Side-chain swaps in a nanobody against a bacterial GreA/GreB C-terminal domain-containing protein

The site on this GreA/GreB transcription elongation factor family protein posed a mixed chemical problem. A binder had to cover exposed hydrophobic side chains, satisfy the backbone of a strand and a glycine-rich loop, and accommodate both acidic helices and arginine-bearing loops. All structures and binding outcomes here were computer predictions, not measurements.

Target: MDKRKVVERIQEYLAAELKAASTSSSPDAEQAAAELSRLQLMYRFLPIRELGAEDVVCPAALVELQFGAARAFYFIAPQGGGLITEVDGHPVQVLTPRSPIGEALMGRRVGDRVQVQTRGGVREYMVLSIR

Starting nanobody: EVQLVESGGGLVQPGGSLRLSCAASGVTVSSSNVGWFRQAPGKGREFVATHQKIGVSSRTNYADSVKGRFTISRDNAGNSVYLQMNSLRAEDTAVYYCLFVDGYFGDNPDEESYWGQGTQVTVSS

Backbone model:
């Protein structure tokens, strides 16, 4: 999974949503456009550093987690979580350090087991990779 | 407690149809970004379809391999998500999972994601 492709997919989504908001005259569209513009600017200046097995989870990290038999990628955006995207068919969820999963992940290392309290109960994840 | 229960899988011949359902409790379909993903034996999960709203518009996205054959939809009253699968092929054989991301786009720290337990779809000639 290439982290720069993930950021590219997110930016493509934001650009499309900004275009949709700019062609609408509703007050909700104006508020959404301001929020989307702020996020687009954040991504434009987001420092992207290549990470590896010796690094800890931090903002702008792409993390692979194992949950039971499942594996999924999570991009830790400083702001603007909740997007579901994909690179080459592989799912990527965008979350923030302030989400339950994101908060539990900050500072963790490859191989760590992390318990996250959610409204669906306690979930255990294992950090498989940090990129 | 959040629960996602997939159903509607089964054995079907090539060219047949199935409709998968994902019934949610403890999380609200109308306020969630949702998706369907599938996993064939020995492979990772792959994207099938999403229906999500981050700005003002709802977007439906499909994997190229299923475009024109599969349709994702929501039933807000029944708090459920569907995947209508038509013209099924052997390569569609997989366990299908629904995904809900419940939360607020932006600076809201409340986003949470939930996977269902899966429903098996087998397409055999």
């Amino acid at each position: 999974m290439d982290k720069r492709k993930v950021v590219e997919r997110i930016q493509e989504y934001l650009a499309a949503e900004l275009k949709a908001a700019s062609t609408s005259s509703s007050p909700d569209a104006e508020q959404a456009a301001a929020e989307l513009s702020r996020l687009q600017l954040m991504y434009r200046f987001l420092p992207i550093r290549e990470l590896g097995a010796e690094d800890v989870v931090c903002p702008a990290a792409l993390v692979e987690l194992q949950f039971g038999a499942a594996r999924a990628f999570y991009f830790i955006a400083p702001q603007g979580g909740g997007l579901i995207t994909e690179v080459d068919g592989h799912p990527v969820q965008v979350l923030t350090p302030r989400s339950p999963i994101g908060e539990a992940l900050m500072g963790r290392r490859v191989g760590d087991r992390v318990q996250v309290q959610t409204r669906g109960g306690v979930r255990e994840y294992m950090v498989l990779s940090i990129r | 407690e959040v629960q996602l229960v997939e159903s509607g899988g089964g054995l079907v011949q090539p060219g047949g149809s199935l409709r998968l359902s994902c019934a949610a409790s403890g999380v609200t379909v109308s306020s969630s970004n949702v998706g369907w993903f599938r996993q064939a034996p020995g492979k990772g999960r792959e994207f099938v379809a999403t229906h999500q709203k981050i700005g003002v518009s709802s977007r439906t996205n499909y994997a190229d391999s299923v475009k024109g054959r599969f349709t994702i939809s929501r039933d807000n009253a029944g708090n459920s998500v569907y995947l209508q699968m038509n013209s099924l092929r052997a390569e569609d054989t997989a366990v299908y999972y629904c995904l809900f991301v419940d939360g607020y786009f932006g600076d809201n720290p409340d986003e949470e994601s939930y996977w269902g337990q899966g429903t098996q779809v087998t397409v055999s000639s």

Numbering runs sequentially along each chain, without an antibody scheme. Residues belong to the nanobody unless labelled as the target's, and the parent is the best design up to that point.

1. Relative to the starting design, P109E with E111Q was predicted to favor complex formation. In CDR3, P109 had rested against target R98, whereas E109 found no steady partner. Position 111 exchanged packing on target L95 and S99, and hydrogen bonds to target T96, for packing on target G81. Y114 also reached target R123. These contacts did not clearly explain the gain, but both swaps were carried forward.

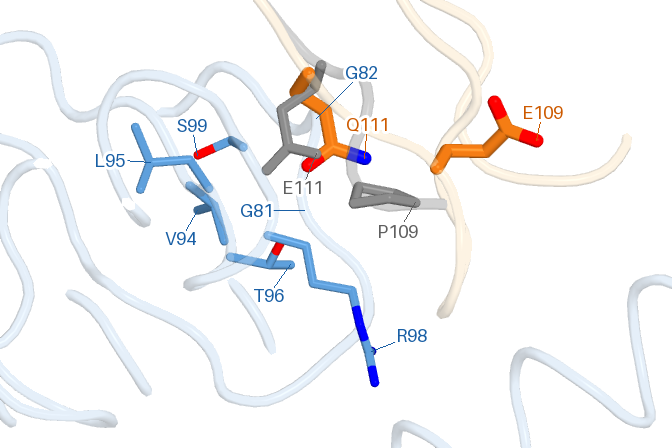
E111Q and P109E near target G81, T96 and R98, with old side chains gray, new ones orange and target residues blue. Dashes in these pictures mark polar contacts in a single prediction; the text follows the consensus of the predictions, so the two can differ.

2. The G106Q mutant looked like a wash in the model. This CDR3 glycine had only grazed target E35, G80 and G81, and glutamine made no lasting contact, so the added side chain apparently offered nothing. The parent stayed.

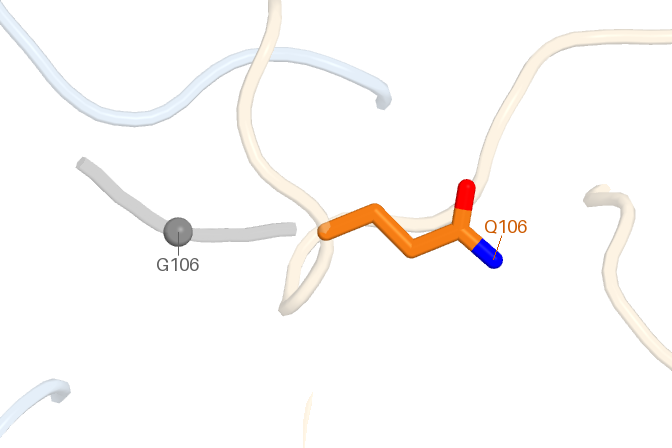
G106Q, with the old binder laid onto the new pose and no target residue close enough to draw.

3. V56R with E112Q greatly weakened predicted binding and was dropped. In CDR2, V56 had lain against target A20, A21 and A29, a surface suited to a small nonpolar group. Arginine instead paired with target D28, and nearby S57 lost its hydrogen bond to target E17. In CDR3, Q112 kept its packing but lost the salt bridge to target R119. Either swap could have been responsible.

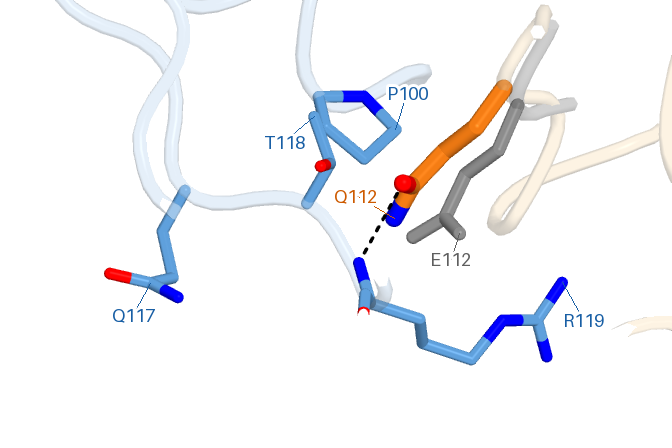
E112Q beside target P100, T118 and R119.

4. For N33L with Q52F, predicted affinity fell sharply. N33 in CDR1 and Q52 in CDR2 had hydrogen-bonded to the backbone of target G82 and I84, respectively, which neither new side chain could do. L33 packed on target I84, F52 had no stable contact, and the pose shifted. Losing these polar anchors probably unseated the nanobody, and the parent was retained.

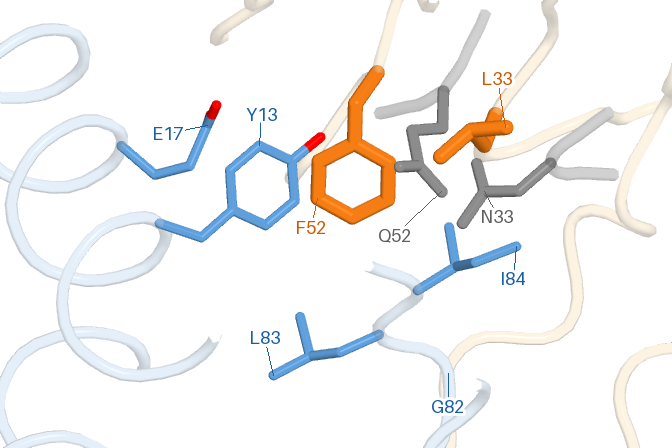
Q52F and N33L near target Y13, G82 and I84.

5. The mutant carrying V34Y and G106D had lower predicted affinity and was discarded. CDR1 position 34 hardly reached target I84 with either side chain, while D106 brought negative charge near target E35. Repulsion or poor accommodation of the bulky tyrosine could have contributed.

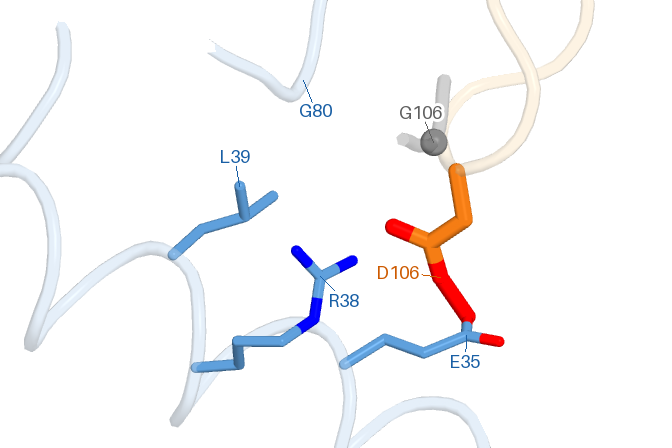
G106D near target E35, R38, L39 and G80.

6. G55R with D102E seemed to favor complex formation in the model. In CDR2, G55 had scarcely met the target, whereas arginine packed on target A32 and formed a salt bridge with target E35. In CDR3, E102 preserved the salt bridge to target R119, which also gained hydrogen bonds from the V2 and G26 backbones. Charge complementarity plausibly helped, although neither swap was isolated. This mutant became the parent.

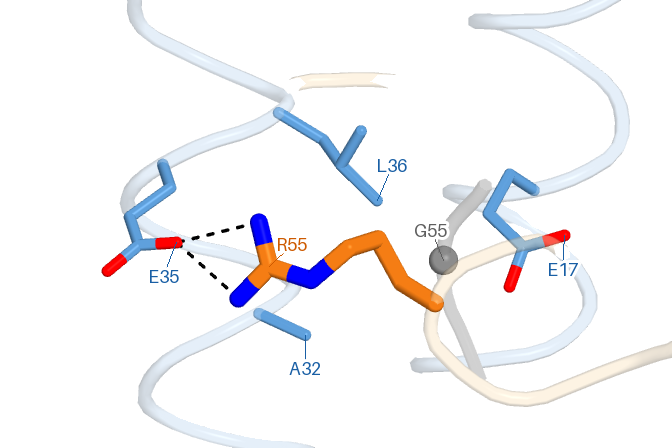
G55R beside target E17, A32, E35 and L36.

7. Q52F with N108Y looked like a large step backward in predicted binding and was set aside. F52 packed on target Y13, L83 and I84 but gave up the hydrogen bond to the target I84 backbone. In CDR3, Y108 lost asparagine's bond to the target G80 backbone and only brushed target T96. Aromatic bulk apparently could not replace these polar contacts.

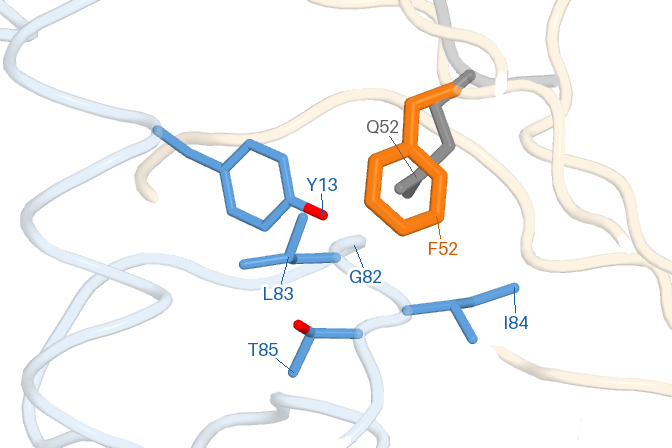
Q52F beside target Y13, L83 and I84.

8. G106E with N108D left predicted binding about where it was. D108 kept the bond to target G80 and added a salt bridge to target R98. E106, however, lost glycine's backbone bond to target G81 and sat near the like-charged target E35. Gains and losses may have cancelled, and the parent stood.

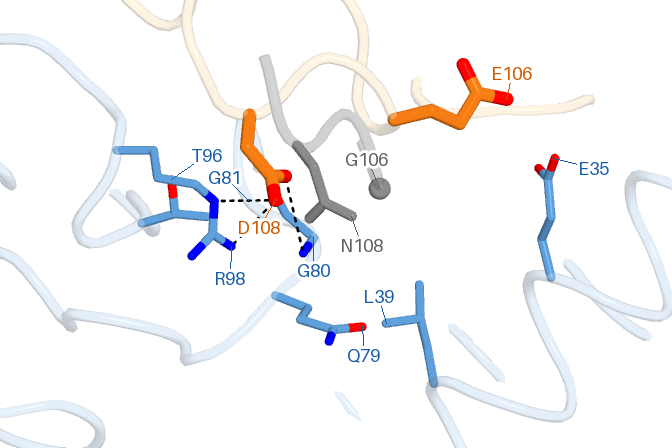
N108D and G106E near target E35, G80, G81 and R98.

9. For F105Y with S113F, both in CDR3, predicted affinity fell. Y105 retained packing on target L14 and L83, exchanged target Y13 for I10, and hydrogen-bonded to the target G80 backbone. F113 packed on target Q93 and L95 but lost serine's hydrogen bond to target Q93. That loss, or a hydroxyl in hydrophobic surroundings, may have outweighed the additions. Neither swap was kept.

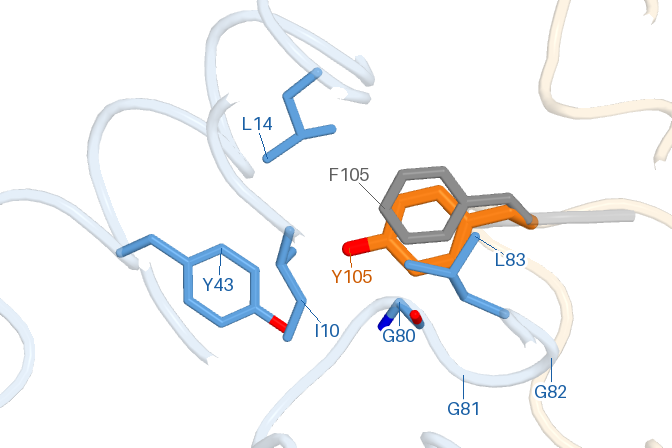
F105Y among target I10, L14, G80 and L83.

10. The D107A and S113R mutant had much lower predicted affinity and was rejected. In CDR3, A107 lost the backbone bond to target G81. R113 still hydrogen-bonded to target Q93 and reached target Y74, but V2 lost its hold on target R119. As in mutant 9, a larger residue at 113 may have fitted poorly, though it was never tested alone.

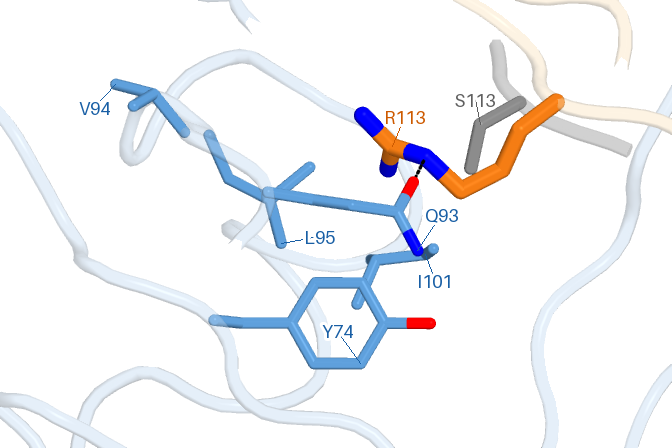
S113R near target Y74, Q93 and L95.

11. R55N with E102R was predicted to disfavor complex formation strongly. N55 still touched target A32 but lost the salt bridge to target E35, and R102 replaced attraction to target R119 with like-charge proximity. The V2 and G26 bonds to that arginine also disappeared. The result supported a role for charge pairing without separating the positions, and the parent remained.

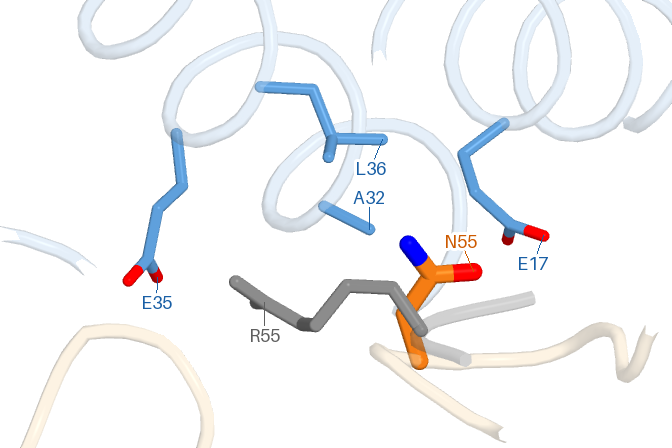
R55N beside target A32 and E35.

12. R55I with F105L looked like a step backward in the model and was not adopted. I55 packed on target A32 and L36 but could not pair with target E35. L105 left target Y13, L14 and L83 for target L39 and G80, while D107 and N108 lost their bonds to the glycine-rich loop. Aliphatic packing seemed a poor substitute for the charge, the ring or both.

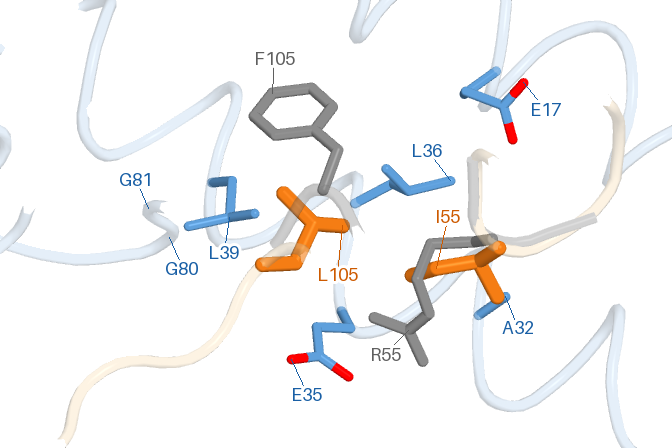
F105L and R55I near target A32, E35, L39 and G80.

13. Q52F with L99M markedly weakened predicted binding and was dropped. F52 again packed without bonding to the target I84 backbone, and M99 in CDR3 kept contact with target I84 but lost target Q93. Every mutant containing Q52F had now fared far worse than its parent, implicating that swap, although it always had a companion.

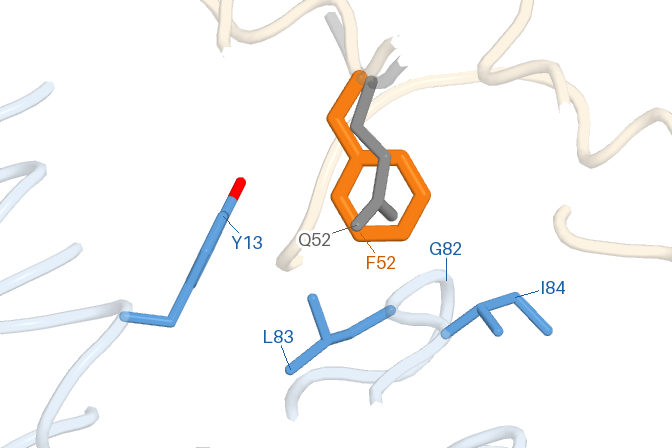
Q52F near target Y13, G82, L83 and I84.

14. For D107G with E112D, predicted affinity stayed level, so the parent was unchanged. G107 lost the backbone bond to target G81, and the shorter D112 kept target P100 but lost target T118 and the salt bridge to target R119. A new pairing of R55 with target D28 may have compensated. Alternatively, these contacts were dispensable, which would point toward V56R in mutant 3 and S113R in mutant 10.

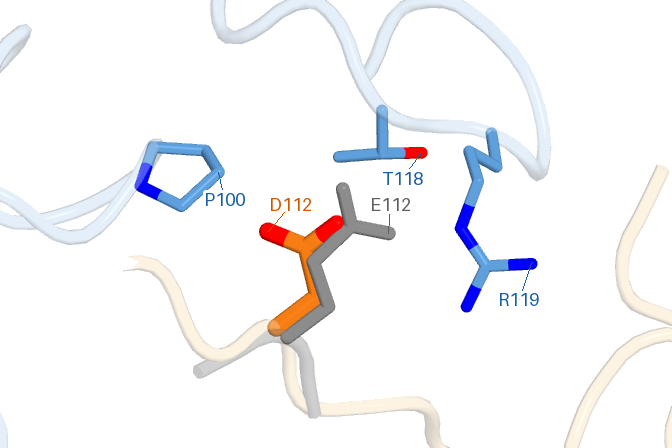
E112D near target P100, T118 and R119.

15. G106D alone gave similar predicted affinity and was not carried forward. The backbone bond to target G81 disappeared, and aspartate only skimmed target G80 and G81. This tolerance suggested that V34Y had caused the decline in mutant 5, although the parents differed and D106 had then lain near target E35.

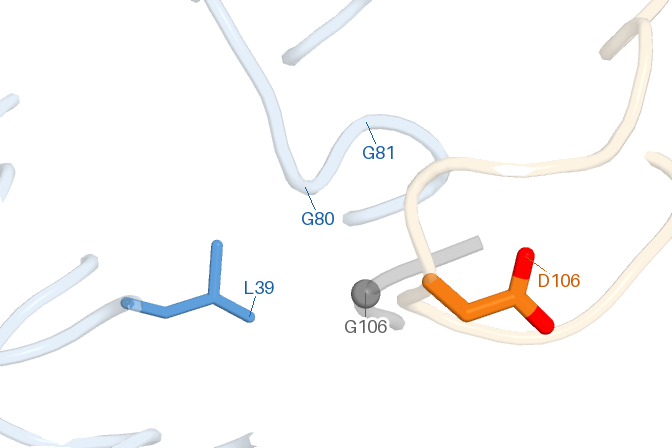
G106D near target L39, G80 and G81.

16. Q52N was predicted to favor complex formation and was kept. Asparagine preserved the hydrogen bond to the target I84 backbone and extended packing from target I84 to target Y13 and L83. Framework W115 also gained contact with target P91. Phenylalanine had reached the same three residues in mutants 7 and 13, so the shorter amide probably succeeded by combining that packing with the hydrogen bond.

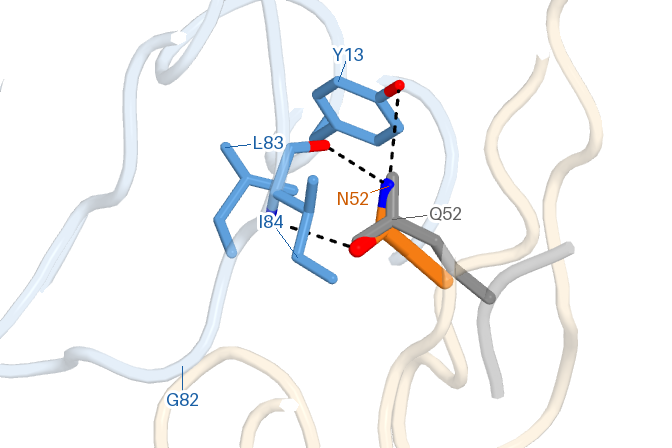
Q52N beside target Y13, L83 and I84.

The best design combined Q52N, G55R, D102E, P109E and E111Q. It was predicted to bind far better than the start, with a confidently modelled interface.

Final nanobody: EVQLVESGGGLVQPGGSLRLSCAASGVTVSSSNVGWFRQAPGKGREFVATHNKIRVSSRTNYADSVKGRFTISRDNAGNSVYLQMNSLRAEDTAVYYCLFVEGYFGDNEDQESYWGQGTQVTVSS

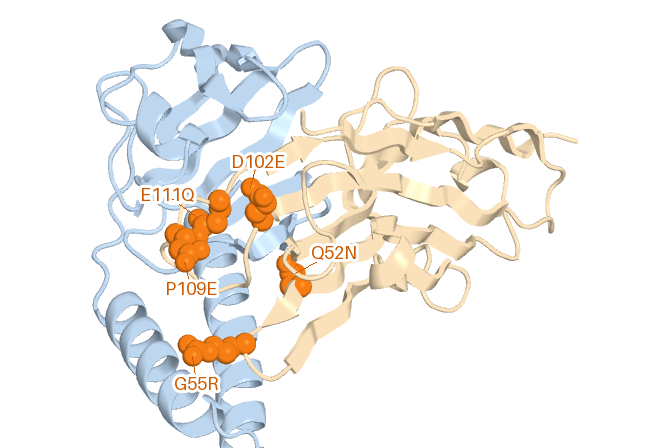
The final complex, with the target pale blue, the nanobody pale orange and side chains that differ from the start as orange spheres.

Overall, the predictions favored a binder that surrounded target I84, here with F37, T50, L99 and V101, while amides at 33 and 52 bonded to the neighboring target backbone. Asparagine at 52 was the only improvement isolated by a single swap. Paired swaps suggested further preferences: arginine at 55 facing target E35, an acid at 102 facing target R119, phenylalanine at 105 against target L14 and L83, serine at 113 beside target Q93, and a small nonpolar residue at 56. Position 106 tolerated polar replacements without benefit. The changes to avoid appeared to be an aromatic ring at 52, positive charge at 102 and bulk at 34, 56 or 113.